# Designing a minibinder against a Cupriavidus necator XRE family regulator

The starting design is a 94-residue minibinder that rests mainly on its third helix, with some help from its second. Its target is an XRE family transcriptional regulator from Cupriavidus necator, possibly just one domain of that protein.

Target sequence: MFCFEYGTSNVYAQLGFADAEEIPLKANIVKDITHRIQVSGLRLSEAATLLETSQSDLLLALCGKFQSFRAAELHNWLDRLSIFLR

Starting binder: SINFPKTKEKLIKDLPNPEKELEKFIKEALKLLKKKNKKEYEKHRDELADLAGAMILYGLMVKDKKKKGEDYSEDQEILLEKFDEFKKLIKKIN

The predicted pose of the binder on its target:
């Protein structure tokens, strides 16, 4: 499965997979990340550079495949975008 | 087997908070599947989680765009696609 492969490649995410209780939390964070990228006018590659992450990982998260990311990592992405857009 | 058709229709027309109804629906579906067939649930856990994540994300996007008066048709189409994929996977497992 596509997301399984990405889950195993995420060496920084010790938990790997969220259960159903964490999904709404992470989805809310990713919704805000998506909005800030859209408003910024940044290309996906530029956003990935700003967030210090790979373009492929960022694309996965924006497409709903964010289970391998910790909520703290997603919050850090959101914080970076908020600072940049100020 | 879990039956989803009523929830899909309410998400489209009648519910101001489609993501909350999706959250309830997903939690109940996963809980039942996990209880009924834990082995198959664990085998497909990542795929189920990814589909659930996409449904909740696009449900939130539809809600926000409706509130702002923005075009949510593309987000809604993706939401419905992921919902159908989720139903199919649940039926396949069960």
């Amino acid at each position: 499965m596509f997301c399984f492969e990405y889950g195993t490649s995420n060496v920084y995410a010790q938990l790997g997979f969220a259960d159903a209780e964490e999904i709404p939390l992470k989805a809310n964070i990713v919704k805000d990340i998506t909005h800030r990228i859209q408003v910024s006018g940044l290309r996906l590659s530029e956003a990935a550079t700003l967030l210090e992450t790979s373009q492929s990982d960022l694309l996965l998260a924006l497409c709903g495949k964010f289970q391998s990311f910790r909520a703290a990592e997603l919050h850090n992405w959101l914080d970076r975008l908020s600072i940049f857009l100020r | 087997s879990i039956n989803f058709p009523k929830t899909k229709e309410k998400l489209i027309k009648d519910l101001p908070n489609p993501e909350k109804e999706l959250e309830k629906f997903i939690k109940e579906a996963l809980k039942l599947l996990k209880k009924k067939n834990k082995k198959e649930y664990e085998k497909h856990r990542d795929e189920l989680a990814d589909l659930a994540g996409a449904m909740i994300l696009y449900g939130l996007m539809v809600k926000d765009k409706k509130k702002k008066g923005e075009d949510y048709s593309e987000d809604q189409e993706i939401l419905l696609e992921k919902f159908d994929e989720f139903k199919k996977l649940i039926k396949k497992i069960n």

On helix 3, binder A52, I56, L57, L60 and M61 cover a helical stretch of the target from I23 to T34, and L57 also reaches target F66. Binder A49 and D50 lie against target loop residues Q67 and K65, and binder D64 forms a salt bridge with target K31. From helix 2, E23 and K27 touch target P24 and E21.

However plausible they look, all the structures and binding effects here are computed, and none is measured.

Step 1. Computationally, the binder carrying L30->F and L60->Q binds far less well than the running best, which is still the starting design. L60 covers target A27, N28 and K31, whereas the polar glutamine keeps only K31. On helix 2, F30 trades a faint contact with target A20 for packing on target L15, and the binder shifts. Lost nonpolar coverage is a possible cause, but the two mutations cannot be separated.

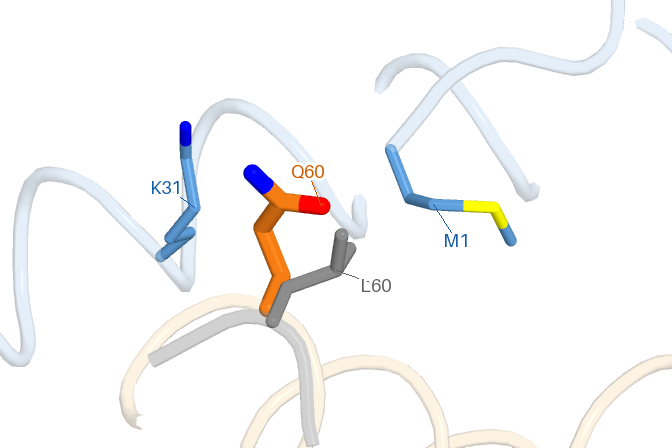
L60->Q near target M1 and K31, with the old side chain gray, the new one orange and target residues blue. In every panel, a dashed line is a polar contact in that particular model; the text follows the consensus of the predictions, so the two can differ.

Step 2. In the L60->W variant, the predicted interaction with the target is preserved. Tryptophan keeps target K31 and picks up F2 in place of A27 and N28. The binder moves, and its K27 forms a salt bridge with target E5. The new contacts seem to offset the lost ones, and L60 stays.

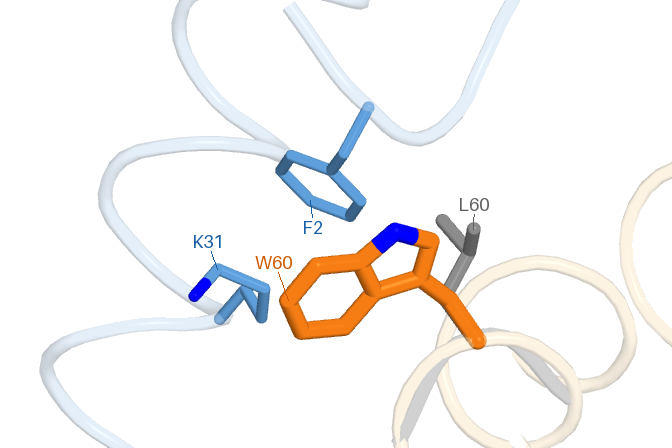
L60->W with target F2 and K31.

Step 3. Grafting R45->K and D46->V onto the running best is predicted to loosen its grip. Both original residues, on helix 3, only graze the target around F17. K45 packs on target L15, while V46 finds no lasting partner. The binder slides toward target V11 and L15 and gives up contacts with I23, P24 and Q67, though similar losses cost nothing in step 2.

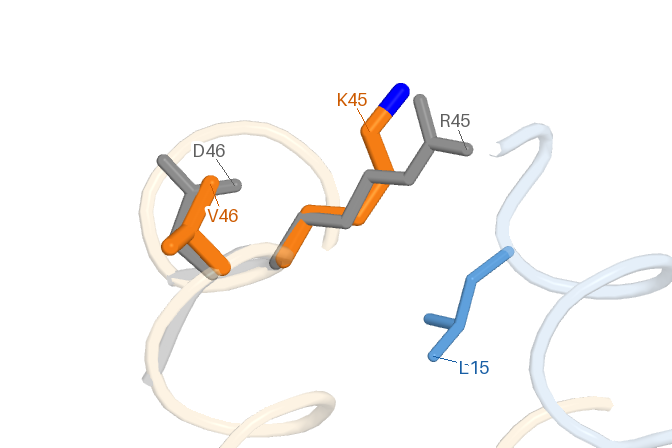
R45->K and D46->V near target L15.

Step 4. Against the running best, L57->R likely loses on predicted binding, by a wide margin. Leucine sits among target V30, F66 and the side chain of K31, and with arginine no reliable binding arrangement emerges. This largely nonpolar site probably cannot accommodate a long, charged group.

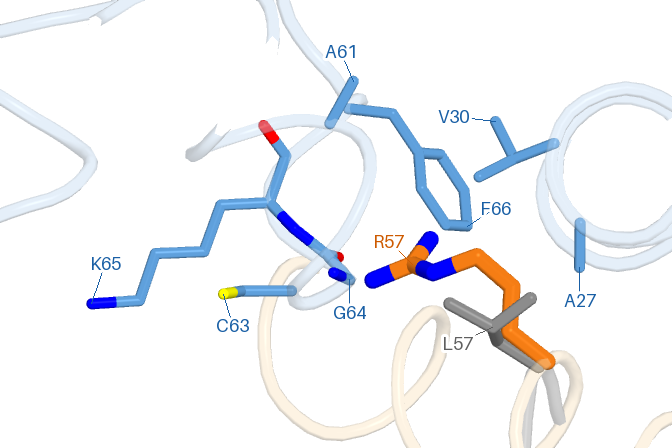
L57->R, overlaid on the earlier pose, near target A27, V30 and F66.

Step 5. If L57->Q is made, the binder is expected to bind about equally well. Glutamine keeps target V30, loses the packing on K31 and F66, and, in a shifted pose, hydrogen bonds to target T34 and the backbone of L62 and G64. A neutral polar group apparently can pay its way here by finding partners. The running best keeps L57.

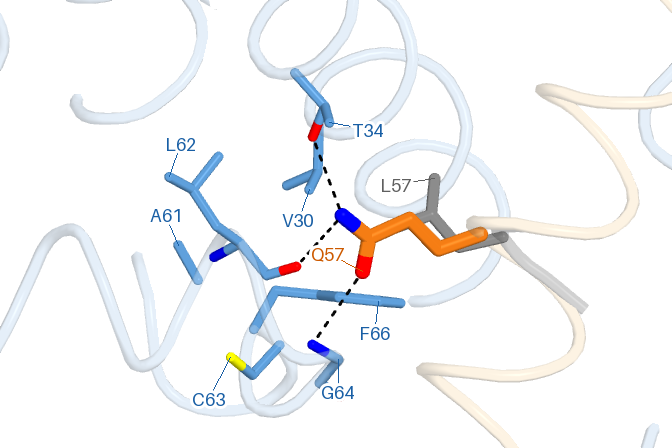
L57->Q with target V30, T34, L62 and G64.

Step 6. Carrying G53->N, the modelled complex appears less stable than the running best. G53, on helix 3, lightly brushes target I23, A27, G64, F66 and Q67. Asparagine packs on F66 and Q67 and hydrogen bonds to Q67, but the binder is displaced. Glycine probably lets the helix approach more closely than a side chain allows.

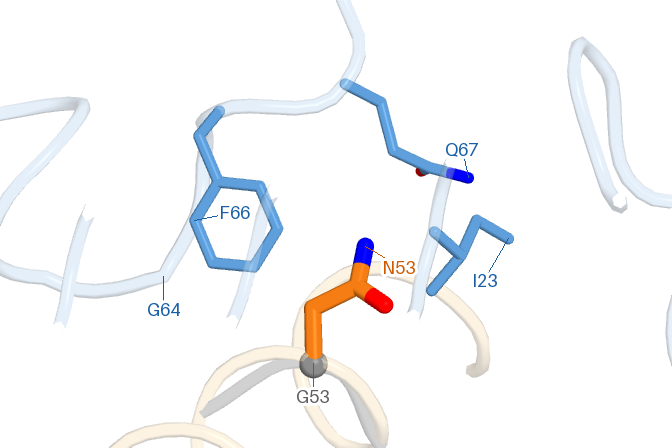
G53->N with target I23, G64, F66 and Q67.

Step 7. Computationally, the binder carrying M61->G compares unfavorably with the running best. Methionine packs on target T34, whereas glycine makes no lasting contact, and the pose changes. The lost packing may be compounded by glycine's tendency to weaken a helix.

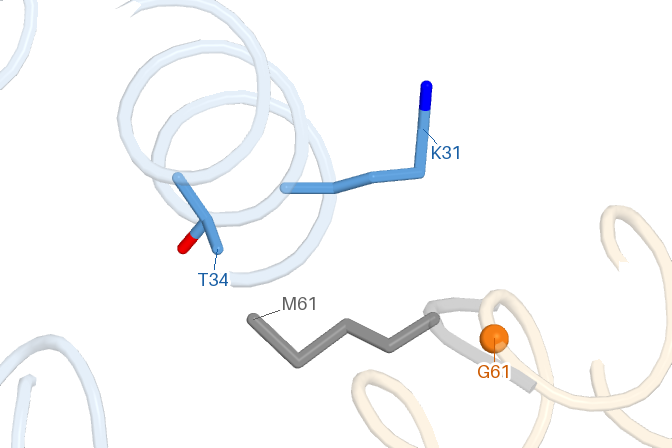
M61->G near target K31 and T34.

Step 8. In the G53->D variant, the predicted interaction is greatly weakened. Glycine's light contacts give way to no dependable pose at all. Aspartate is about the size of asparagine, so its poorer showing suggests a cost for burying charge on top of the crowding.

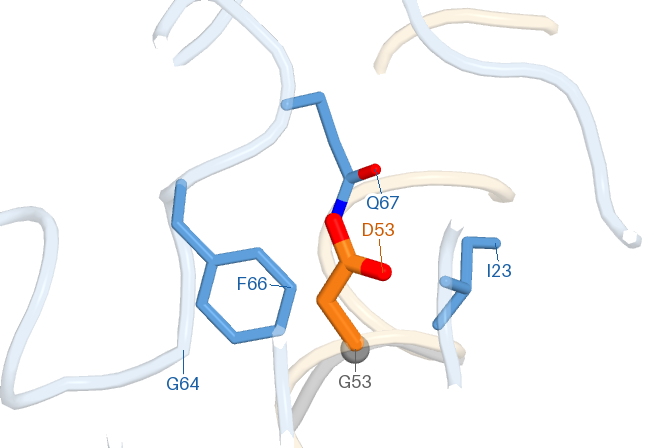
G53->D, overlaid on the earlier pose, near target I23, G64, F66 and Q67.

Step 9. Grafting L48->Y and K68->N onto the running best improves its predicted grip. Both sit on helix 3. L48 has no lasting target contact, while Y48 packs on target L15, and N68 gives up lysine's faint touch on target H35. The binder shifts, with its E23 and K27 hydrogen bonding to the backbone of target V11 and S9. The aromatic contact may help, but neither mutation is tested alone. Both enter the running best.

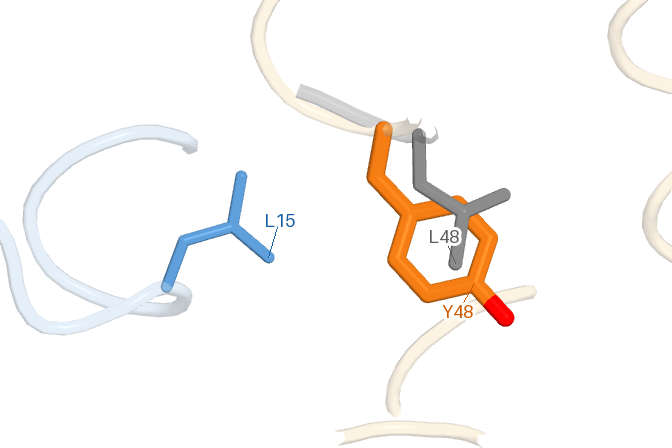
L48->Y with target L15.

Step 10. Against the new running best, E23->W likely wins on predicted binding. The glutamate lies against target N10 and V11, whereas tryptophan packs on target A20, I23 and P24, a nonpolar patch suited to a broad ring. The binder moves again, losing its K27 hydrogen bonds but seating I56 on target A27, L57 on F66 and L60 on N28. W23 is carried forward with Y48 and N68.

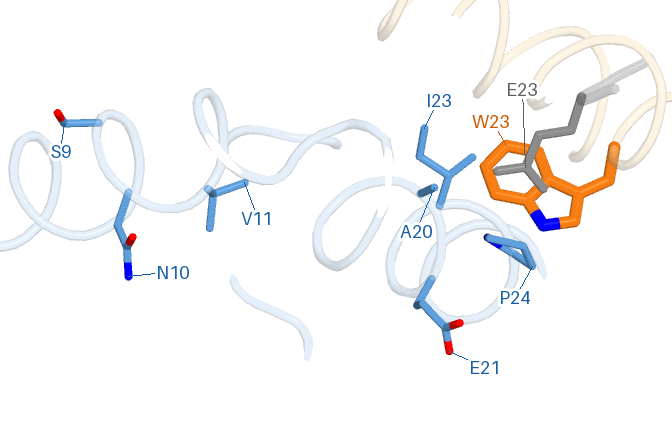
E23->W with target N10, V11, A20, I23 and P24.

Step 11. If T7->M and M61->F are made, the binder is expected to bind about as well as before. Binder position 7 is in a loop and stays off the target. F61 packs on target K31 and T34, just as M61 now does. Together with step 7, this suggests that either bulky nonpolar side chain serves. Neither mutation is kept.

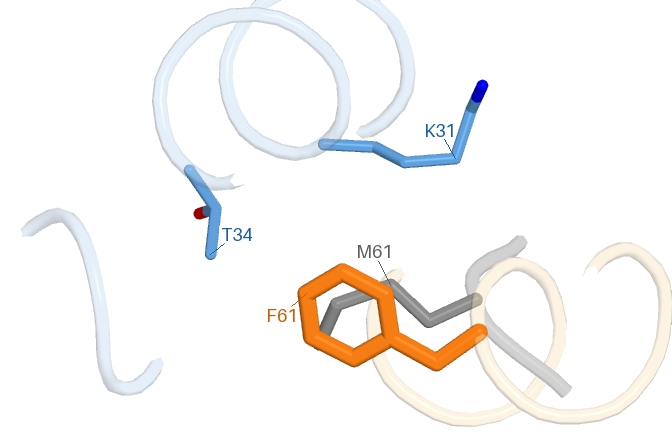
M61->F with target K31 and T34.

Step 12. Carrying D50->Y and I56->V, the modelled complex appears as stable as the running best. Y50 keeps aspartate's contact with target K65 and adds G64, and the smaller V56 still covers target I23 and A27. Small gains and losses may cancel, and the running best stands.

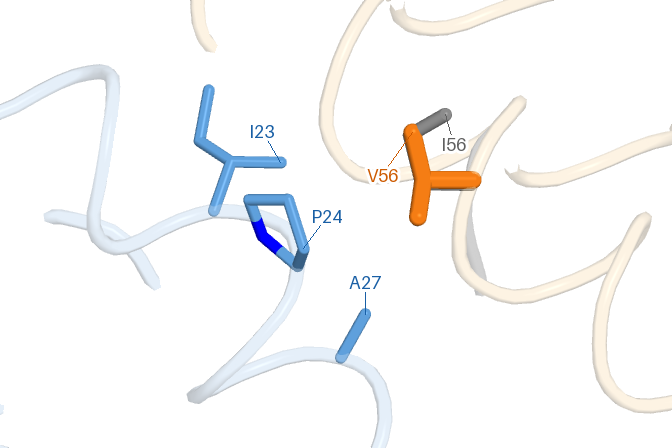
I56->V with target I23, P24 and A27.

Step 13. Computationally, the binder carrying W23->L and D50->E binds less well than the running best. Leucine keeps only target P24 out of tryptophan's three partners, while E50 touches target K65 as D50 does. The shrunken contact at binder position 23 is a natural suspect, but E50 may contribute.

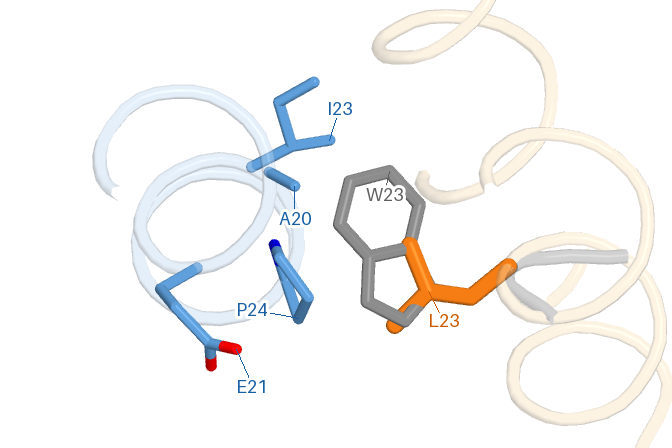
W23->L near target A20, I23 and P24.

Step 14. In the D46->S variant, the predicted interaction is essentially unchanged. Neither residue holds a contact with the target, so this charge seems dispensable. A new salt bridge between binder K27 and target E21 brings no clear benefit, and D46 stays.

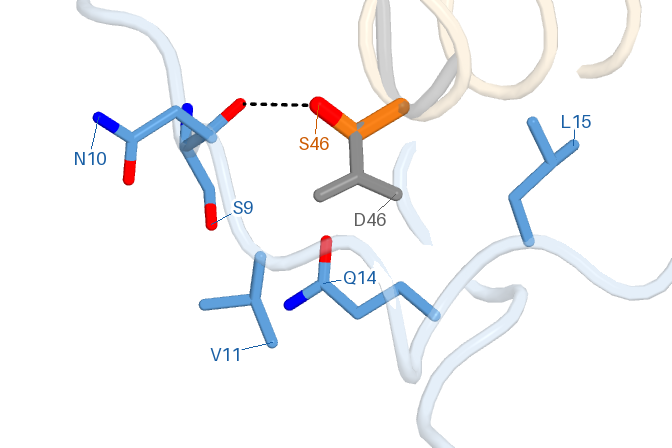
D46->S near target Q14 and L15.

Step 15. Grafting N68->A onto the running best leaves its predicted grip about the same. Both side chains stay clear of the target, which suggests that the asparagine itself adds little to binding. The mutation is not adopted.

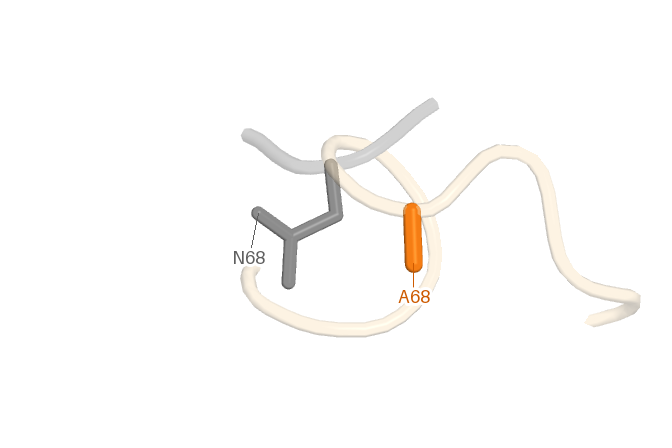
N68->A, with no target residue close enough to draw.

Step 16. Against the running best, D50->E and G53->A together likely lose on predicted binding. E50 keeps target K65, and A53 packs on target F66 where glycine only skims the surface. Binder D64 also ends up near the like-charged target D32. Crowding at position 53 would fit steps 6 and 8, but E50 is also present in step 13's loss, so the cause stays open.

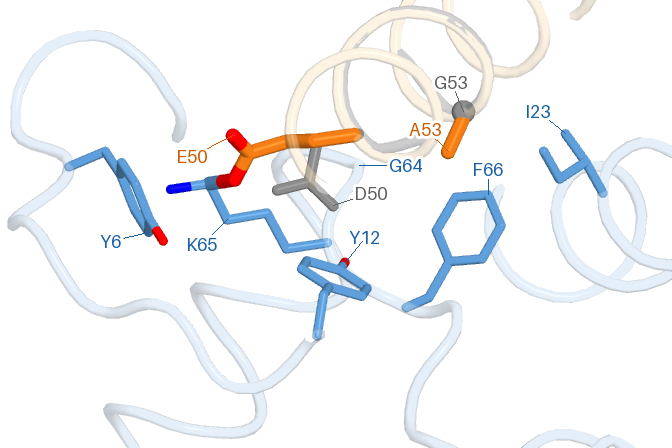
D50->E and G53->A near target G64, K65 and F66.

Step 17. If L57->I is made, the binder is expected to bind about equally well. Isoleucine keeps target V30, K31 and F66 and adds A27, which binder L60 loses. A nonpolar side chain of the same size seems to fill the site just as well, and L57 stays.

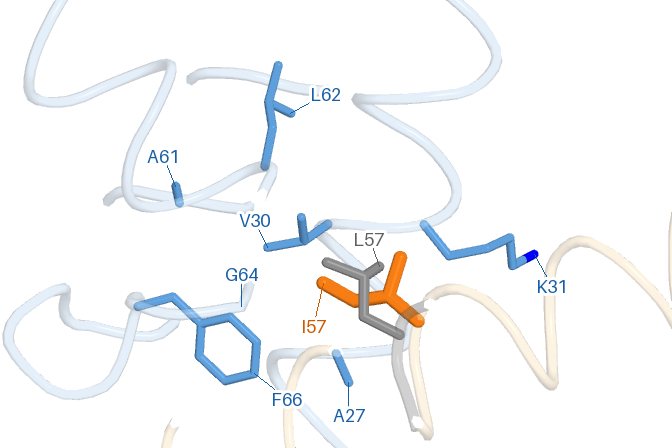
L57->I with target A27, V30, K31 and F66.

Step 18. Carrying D50->Q, the modelled complex appears about as stable as the running best. Glutamine packs on target K65 as aspartate does, and binder A49 gains packing and a backbone hydrogen bond with target Q67. The neighboring lysine apparently does not require an acidic partner. D50 is retained.

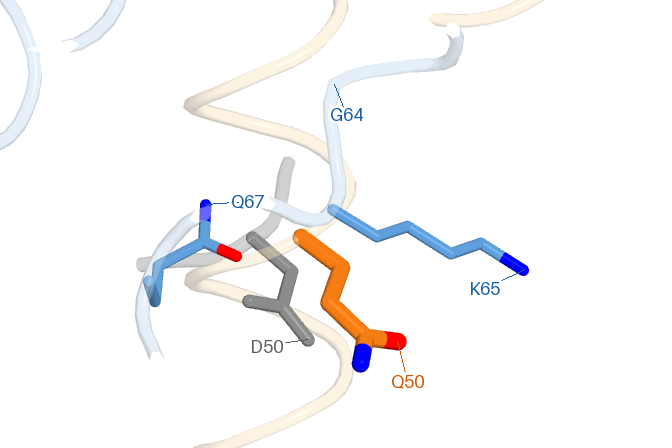
D50->Q with target G64, K65 and Q67.

Step 19. Computationally, the binder carrying D46->N and L57->E binds far less well than the running best. D46 has no contact to lose, L57 packs on target V30, K31 and F66, and the variant finds no reliable pose. Charge at position 57 is the likelier cause, given arginine's result and the tolerance of glutamine, although N46 is not tested alone.

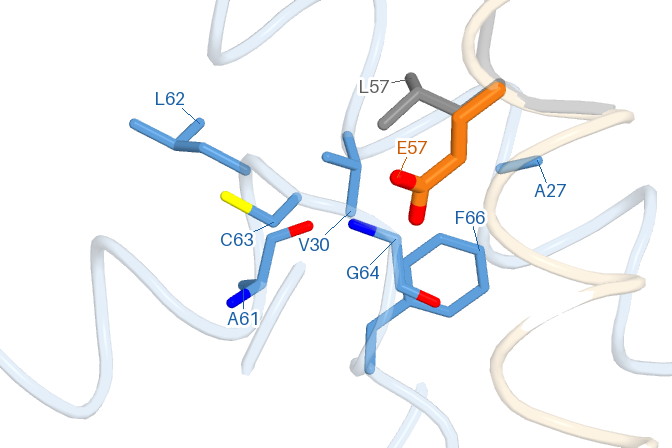
L57->E, overlaid on the earlier pose, near target A27, V30 and F66.

The best design overall is the one from step 10, carrying E23->W, L48->Y and K68->N. It is predicted to bind far better than the start, with a confidently modelled interface. Y48 is not among its main contacts in this pose.

Final binder: SINFPKTKEKLIKDLPNPEKELWKFIKEALKLLKKKNKKEYEKHRDEYADLAGAMILYGLMVKDKKKNGEDYSEDQEILLEKFDEFKKLIKKIN

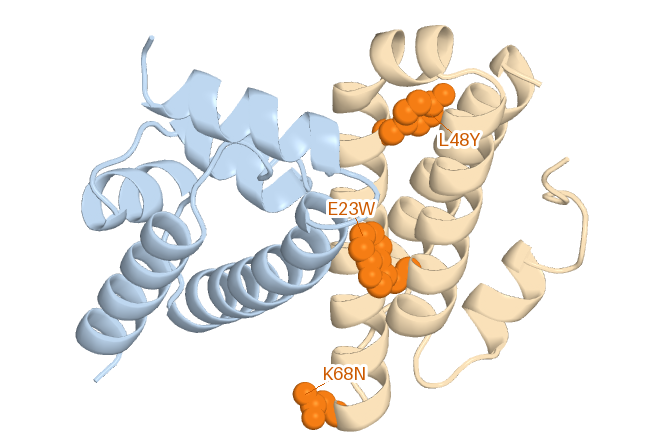
The final complex, with the target pale blue, the binder pale orange and the side chains that differ from the start as orange spheres.

For this target, the predictions favor a nonpolar helical face anchored by a large aromatic at binder position 23, over target A20, I23 and P24. Binder position 56 suits isoleucine, and probably valine, against target I23 and A27. Position 57 suits leucine or isoleucine against target V30, K31 and F66, and tolerates a glutamine that finds hydrogen bonds. Positions 60 and 61 favor bulky nonpolar side chains along target A27 to T34. Binder D64 pairs with target K31, though it is never varied, and position 50 accepts aspartate or glutamine beside target K65.

The predictions favor keeping glycine at binder position 53, and argue against charge at 53 or 57 and against stripping the side chain from 61. A smaller residue at 23, glutamine at 60 and glutamate at 50 also call for caution, though each loses only in combination with another mutation.